Recognition of Burkholderia FliT by a helical minibinder

The flagellar protein FliT from Burkholderia presents a surface of mixed chemistry. Its helices expose valine, leucine, isoleucine and methionine side chains among arginines and acidic residues, while nearby loops offer a tyrosine ring and free backbone groups. A binder must cover the nonpolar parts without stripping water from charges that it cannot pair.

The target sequence, which may be one domain of the protein: MNERPLRSECDEFSAAYEAGITSVCRRYDDQTPEVTLASESARLDVLAAVLRRDSMAAPGAARMSDDERAIMLEILADTASVVRRLAQLNEAYVTRLQSRDSARPPQL

The starting design, a minibinder of 90 residues: GAEEVKRLVERVAAGSVPLTPSALVEVVESALDYFAERAHGSKQEKVNITAARRALKQAKESKDQEEKRQLAQIIAQVILDLVAEMEANA

Predicted starting complex, target first:
């Protein structure tokens, strides 16, 4: 029973989804959520590698100070938060589509 | 001016600047020099500058193009932290 302006509810969900995507994609140009997710995931890999190499540095090698490490960990946490939020938005979107497809009556 | 450089750095941090990894490293180095010259010299500003310089050295030495690009984007984020500190100290 979804005849009336189905578009209105769909438009509202689409607007909310786009607002969520915009809030996590840093809003530069037409970057898609897929591109942002790929880039942020690669950033996590690099951040983890940098931190691991520093923690495993040989005695006497120059190491990050505690303050420098905190900056890198902050960036890591922010990056992970973006990845997690994008995954949450995608799950909500897929769930929304599956619910609508299951409820939509077949057309003749 | 400073706002224009900040906007460029924001685009680099987001990965939305279509440059080669080596060109991105040059951009963030220039941006870092710009803000470091204008910093007030607080301890936190100096920590941000030092962290960015360390990452910049790693970016220049990297032979992995994706690592180089991601390091440039990480440096851009550290520069934005520096700018936020400079604005707080103004």
């Amino acid at each position: 029973m979804n005849e009336r302006p189905l578009r209105s509810e769909c438009d509202e969900f689409s607007a909310a989804y786009e607002a969520g995507i915009t809030s996590v994609c840093r809003r530069y140009d037409d970057q898609t959520p897929e591109v942002t997710l790929a880039s942020e995931s690669a950033r996590l890999d690099v951040l983890a590698a940098v931190l691991r190499r520093d923690s495993m540095a040989a005695p006497g090698a120059a190491r990050m100070s505690d303050d420098e490490r905190a900056i890198m960990l902050e960036i890591l946490a922010d990056t992970a938060s973006v990845v997690r939020r994008l995954a949450q938005l995608n799950e909500a979107y897929v769930t929304r589509l599956q619910s609508r497809d299951s409820a939509r009556p077949p057309q003749l | 001016g400073a706002e224009e450089v900040k906007r460029l750095v924001e685009r680099v941090a987001a990965g939305s600047v279509p440059l080669t990894p080596s060109a991105l490293v040059e951009v963030v180095e220039s941006a870092l020099d710009y803000f470091a010259e204008r910093a007030h010299g607080s301890k936190q500003e100096k920590v941000n500058i030092t962290a960015a310089r360390r990452a910049l050295k790693q970016a220049k030495e990297s032979k992995d193009q994706e690592e180089k690009r991601q390091l440039a984007q990480i440096i851009a984020q550290v520069i934005l932290d520096l700018v936020a500190e400079m604005e707080a100290n103004a």

All structures and binding effects described here are model predictions, and experiments might show something different. Each mutant is made from the incumbent, the best design so far, and compared with it. Residues belong to the binder unless they are assigned to FliT or the target.

1. Changing valine 47 to phenylalanine, in helix 3, puts the mutant far behind in the prediction. Val47 rests against FliT's Asp67, Glu68 and Ile71, whereas the mutant cannot be placed on the target with confidence. A space suited to a small branched side chain may have no room for a ring. The starting design remains the incumbent.

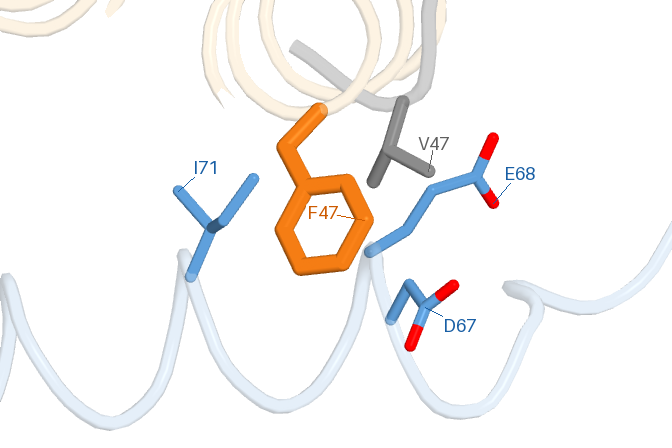
Valine 47 to phenylalanine beside FliT's Asp67, Glu68 and Ile71, with the old side chain gray, the new one orange and target residues blue. Here and below, any dashes link polar atoms that lie close in one sampled model; the description keeps to bonds found in a majority of the models.

2. With alanine 14 to lysine in helix 1 and valine 78 to threonine in helix 4, the mutant comes out far behind in the prediction. Ala14 lies against FliT's Arg26 and Tyr28, and its backbone hydrogen-bonds to the target's Gln31. Val78 only grazes FliT's Ile71, Met72 and Ile75. No reliable complex is obtained for the mutant. Lysine might crowd the target loop, or threonine might weaken helix 4, but the effects cannot be separated. Neither change is kept.

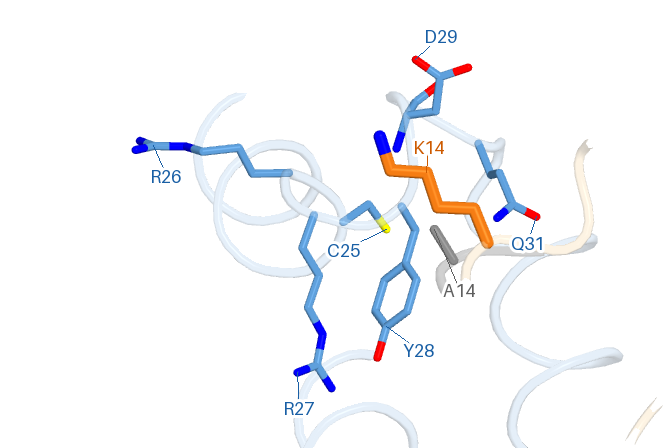
Alanine 14 to lysine near FliT's Arg26, Tyr28 and Gln31.

3. Arginine 7 to methionine in helix 1, joined by arginine 54 to isoleucine and glutamine 58 to aspartate in helix 3, falls behind in the prediction. Arg7 and Gln58 hardly reach the target, but Arg54 leans on FliT's Met64 and forms a salt bridge with its Glu68. Isoleucine cannot supply that charge pair, which is a plausible cost. With three changes and an uncertain binding geometry, however, the cause stays open, and the incumbent stands.

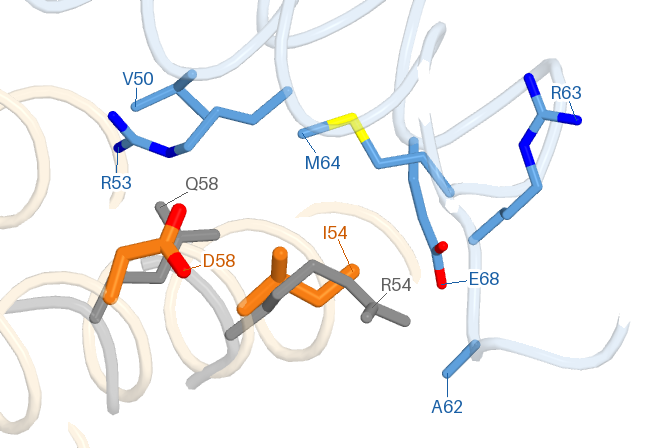
Arginine 54 to isoleucine and glutamine 58 to aspartate, with FliT's Val50, Arg53, Met64 and Glu68.

4. Asparagine 48 to tyrosine in helix 3 and isoleucine 74 to lysine in helix 4 leave the mutant far behind in the prediction. Asn48 merely brushes FliT's Ile71, while Ile74 nestles among the target's Arg43, Val46, Leu47 and Met72. The mutant has no dependable docked position. Burying a positive charge among nonpolar groups and beside an arginine is probably costly, although the tyrosine may contribute. Both changes are dropped.

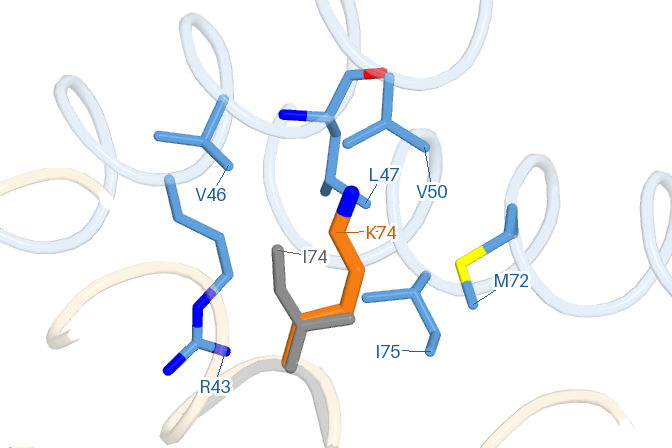
Isoleucine 74 to lysine, laid onto the earlier design's pose among FliT's Arg43, Val46, Leu47 and Met72.

5. The single change of glutamine 73 to methionine, in helix 4, comes out ahead in the prediction. Both side chains make only glancing contact with FliT's Ser39 and Arg43, and Gln70 loses a hydrogen bond to the backbone of that arginine. The contacts therefore do not explain the gain. This mutant becomes the incumbent.

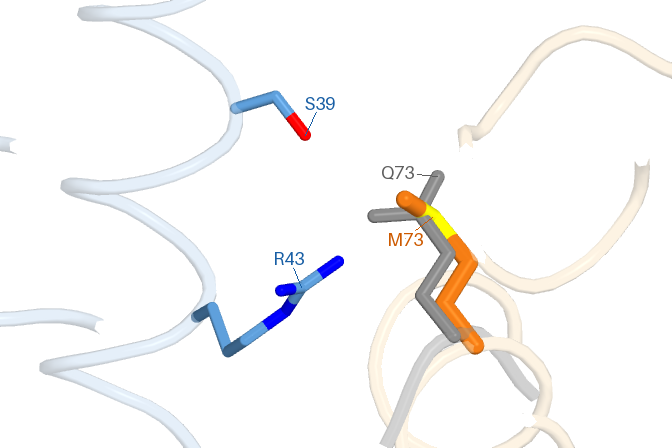
Glutamine 73 to methionine next to FliT's Ser39 and Arg43.

6. Arginine 54 to tryptophan in helix 3, together with aspartate 81 to arginine in helix 4, moves the design ahead in the prediction. Position 54 gives up its salt bridge to FliT's Glu68 and a hydrogen bond to the backbone of FliT's Arg63, and the indole instead covers the target's Val50, Asp54 and Met64. Whereas Asp81 has no lasting partner, the longer Arg81 lies along FliT's Ile71 and pairs with its Glu74. Nearby, Thr50 gains a hydrogen bond to the target's Glu68. Either the broader packing or the new charge pair could account for the gain, and both changes are carried forward.

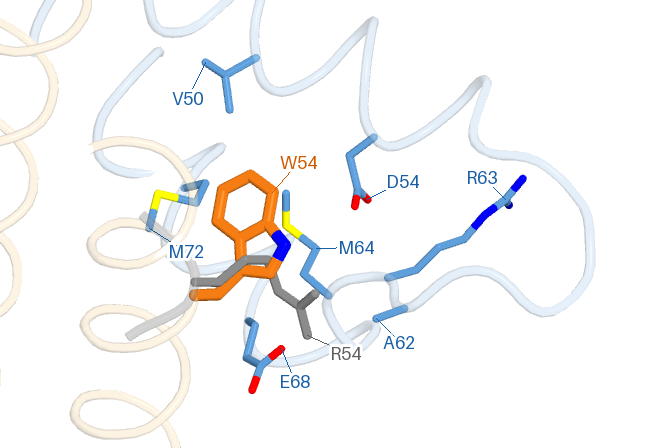
Arginine 54 to tryptophan among FliT's Val50, Asp54, Arg63, Met64 and Glu68.

7. Returning tryptophan 54 to arginine while changing glutamate 67 to phenylalanine, in helix 4, leaves the mutant about level in the prediction. Arg54 recovers its bonds to FliT's Glu68 and Arg63 backbone. Position 67 keeps touching the target's Val46 but trades a salt bridge with FliT's Arg53 for nonpolar contact with its Val50. The two exchanges may each be neutral, or they may cancel. The incumbent keeps Trp54 and Glu67.

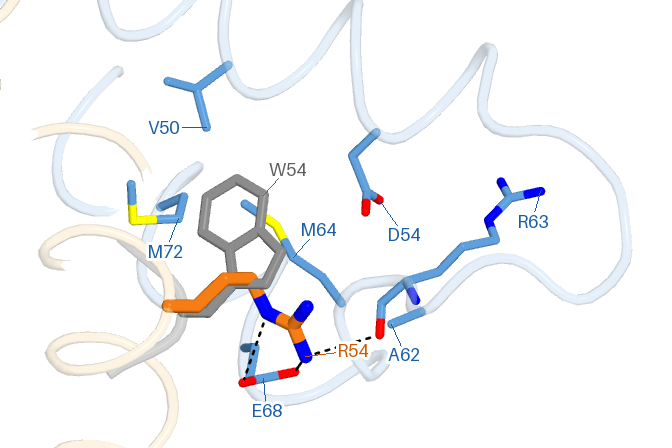
Tryptophan 54 to arginine, with FliT's Val50, Asp54, Arg63, Met64 and Glu68.

8. On its own, isoleucine 74 to glutamate comes out far behind in the prediction. In the incumbent, Ile74 presses against FliT's Arg43 and Leu47, but the mutant yields no trustworthy arrangement of the two chains. The nearby arginine apparently cannot repay the cost of removing water from a carboxylate in such nonpolar surroundings. Ile74 stays.

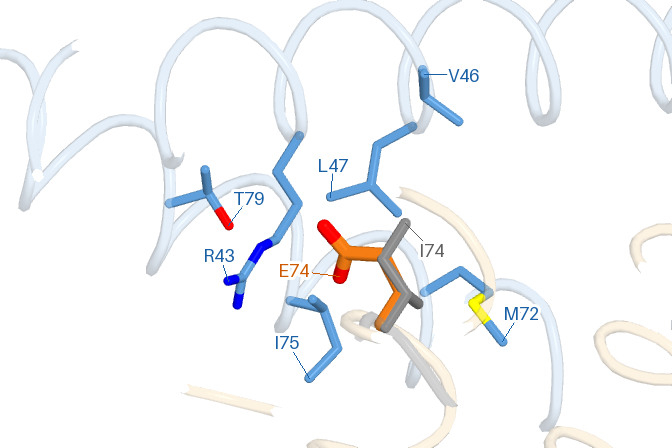
Isoleucine 74 to glutamate, superimposed on the earlier design's pose near FliT's Arg43, Val46 and Leu47.

9. When the change is isoleucine 74 to methionine, the mutant lands far behind in the prediction. Met74 still touches FliT's Leu47, but meets the target's Met72 and Ile75 in place of its Arg43. Other contacts lapse: Thr50 with FliT's Glu68, Met73 with its Arg43, and Gln77 with its Ile75. Nonpolar character alone seems insufficient, and the compact, branched shape of isoleucine may help seat the neighbouring residues. The incumbent is unchanged.

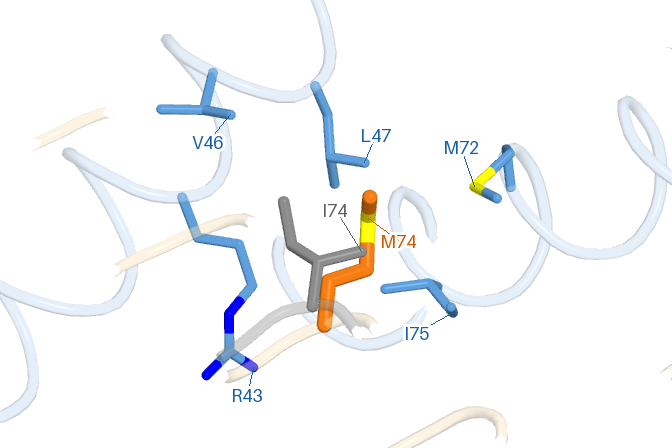
Isoleucine 74 to methionine amid FliT's Arg43, Leu47, Met72 and Ile75.

10. A mutant combining methionine 73 to serine with isoleucine 74 to tyrosine finishes far behind in the prediction. Both original helix 4 residues rest on FliT's Arg43, and Ile74 also meets its Leu47. Where the mutant would sit is uncertain. A bulky phenol fitting poorly would agree with the other results at position 74, but the loss of methionine may also count. Neither change is retained.

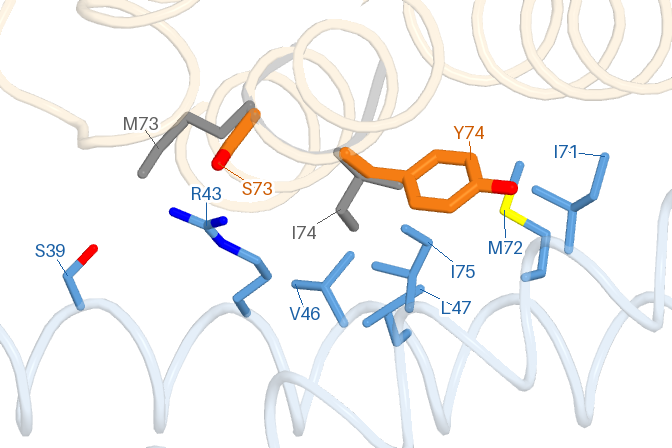
Methionine 73 to serine and isoleucine 74 to tyrosine, laid onto the earlier design's pose beside FliT's Ser39, Arg43 and Leu47.

11. Three changes in helix 3, alanine 51 to leucine, tryptophan 54 to arginine and alanine 55 to leucine, bring the mutant out ahead in the prediction. Leu51 keeps alanine's contacts with FliT's Glu68 and Ile71 and extends to its Met72. Leu55 settles on the same methionine, which Ala55 scarcely reaches. Arg54 pairs with the target's Glu68, lies on its Met64 and hydrogen-bonds to the backbone of its Ala62 and Arg63. Gln58 also gains a hydrogen bond to FliT's Arg53. The leucines plausibly fill space that the alanines leave empty, though no one change can take the credit. All three pass into the new incumbent.

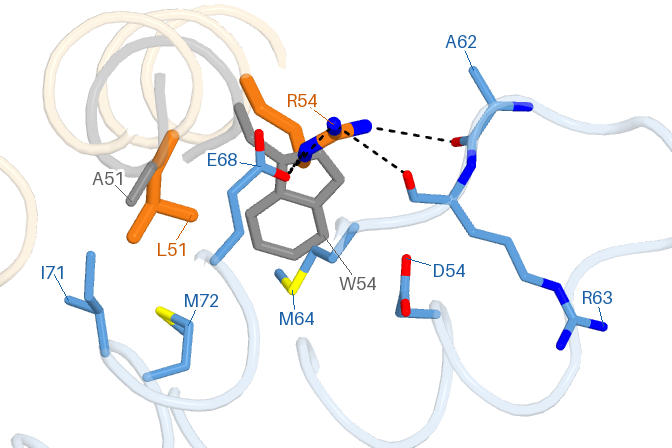
Tryptophan 54 to arginine and alanine 51 to leucine, with FliT's Ala62, Arg63, Met64, Glu68, Ile71 and Met72.

12. Valine 47 to arginine, asparagine 48 to arginine and leucine 51 to phenylalanine, all in helix 3, put the mutant behind in the prediction. Val47 fits against FliT's Asp67 and Glu68, whereas Arg47 only skims that aspartate. Arg48 forms a salt bridge with it and lies on the target's Ile71, while Phe51 keeps leucine's partners. Elsewhere, Arg54 loses contact with FliT's Met64, Gln58 with its Arg53, and Ile74 with its Val46. The added bulk may disturb the fit more than a new salt bridge can offset, and the changes are discarded.

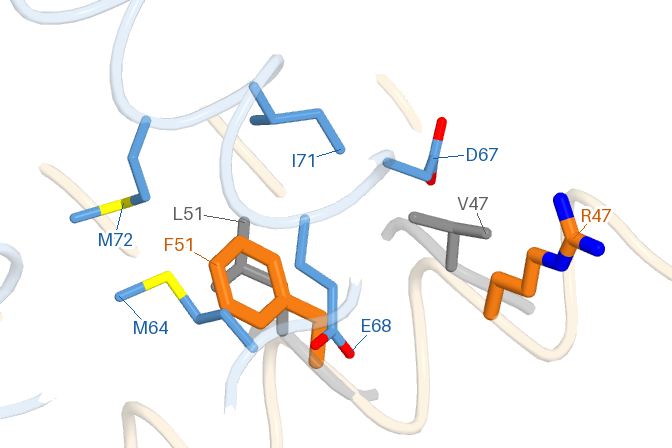
Leucine 51 to phenylalanine and valine 47 to arginine beside FliT's Asp67, Glu68, Ile71 and Met72.

13. With glutamate 66 to arginine and glutamate 67 to phenylalanine in helix 4, the prediction is roughly a tie. Position 66 goes from faint contact with FliT's Ala42 to none that persists. Phe67 covers the target's Val46 and Val50, while FliT's Arg53 loses both its salt bridge to position 67 and its hydrogen bond to Gln58. Added nonpolar contact may balance the lost polar bonds. The incumbent holds.

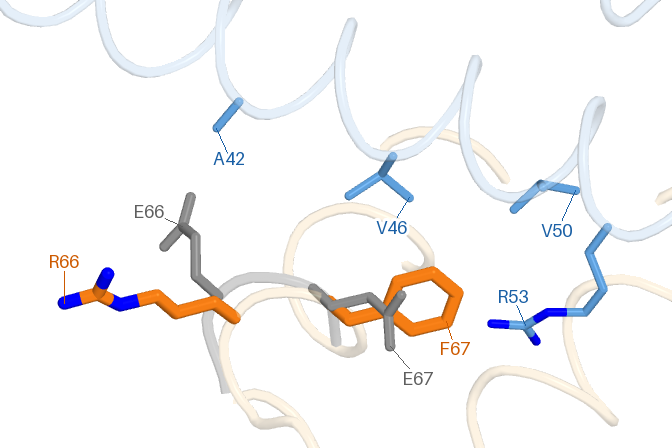
Glutamate 66 to arginine and glutamate 67 to phenylalanine near FliT's Ala42, Val46, Val50 and Arg53.

14. Glutamate 10 to valine, in helix 1, comes out about even in the prediction. Although Glu10 hydrogen-bonds to FliT's Tyr28 in the starting design, it only brushes that residue in the incumbent, and Val10 finds no steady partner. There seems to be little to lose here, and the change is not adopted.

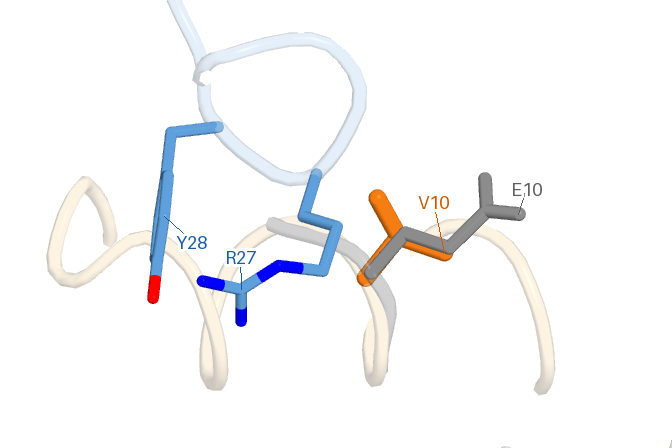
Glutamate 10 to valine, with FliT's Arg27 and Tyr28.

15. Changing glutamine 70 to tyrosine and methionine 73 to tryptophan, both in helix 4, makes little difference in the prediction. Tyr70 retains contact with FliT's Ala42 and Val46 but lacks glutamine's hydrogen bonds to the target's Ser39 and its contact with the target's Arg43. Trp73 spans both of those residues, where methionine rests only on the arginine. The larger ring may compensate for what position 70 gives up. Gln70 and Met73 remain.

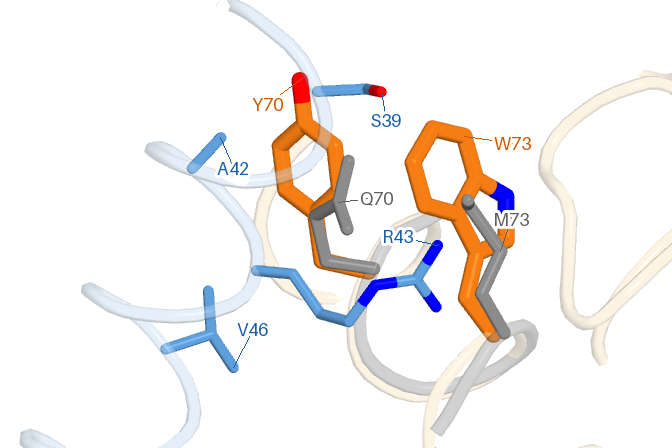
Glutamine 70 to tyrosine and methionine 73 to tryptophan alongside FliT's Ser39, Ala42, Arg43 and Val46.

16. Alanine 14 to serine in helix 1, paired with glutamate 29 to arginine in helix 2, runs about level with the incumbent in the prediction. Ser14 preserves the contact with FliT's Tyr28 and the backbone hydrogen bond to its Gln31, and also touches its Arg27. Position 29 has no lasting target contact in either form. A small side chain at position 14 appears compatible with this target loop, but neither change is taken up.

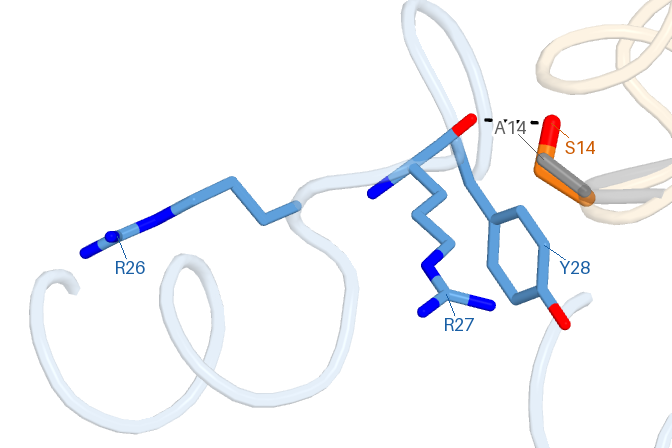
Alanine 14 to serine beside FliT's Arg26, Arg27 and Tyr28.

The best design overall is mutant 11, which comes out far ahead of the start in the prediction and has a confidently modelled interface. Its net changes are alanine 51 to leucine, alanine 55 to leucine, glutamine 73 to methionine and aspartate 81 to arginine.

The final sequence: GAEEVKRLVERVAAGSVPLTPSALVEVVESALDYFAERAHGSKQEKVNITLARRLLKQAKESKDQEEKRQLAMIIAQVILRLVAEMEANA

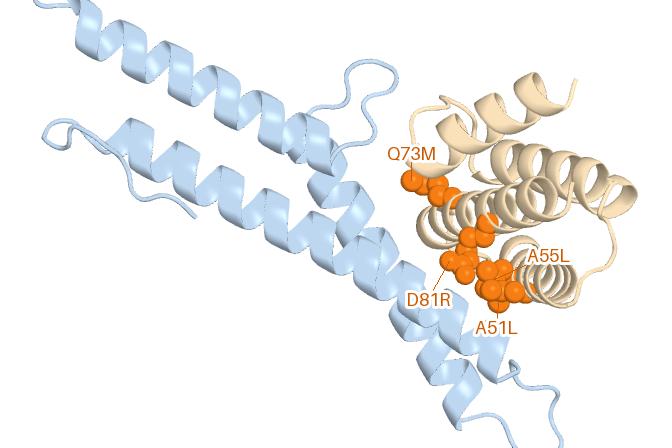
The whole final complex, with FliT pale blue, the binder pale orange and the side chains that differ from the start as orange spheres.

Against FliT, the predictions favor closely fitted aliphatic side chains on binder helices 3 and 4. The clearest preference is for isoleucine at position 74, facing the target's Arg43, Val46 and Leu47. A compact valine suits position 47, and methionine does better than glutamine at 73. Leucines at 51 and 55, favored as part of a combined change, cover FliT's Met72.

Around these, the favored design matches charges, pairing Arg54 with FliT's Glu68, Arg81 with its Glu74 and Glu67 with its Arg53. On helix 1, a small residue at position 14 lies close to the target's Tyr28 loop. Positions 54, 67, 70 and 73 accept aromatic residues in the combinations tried, and positions 10, 29 and 66 appear to matter little. The predictions argue against a charge, a ring or even a flexible methionine at 74, and against bulky residues at 47. Less certainly, since they appear only alongside other changes, lysine at 14 and isoleucine at 54 are also best avoided.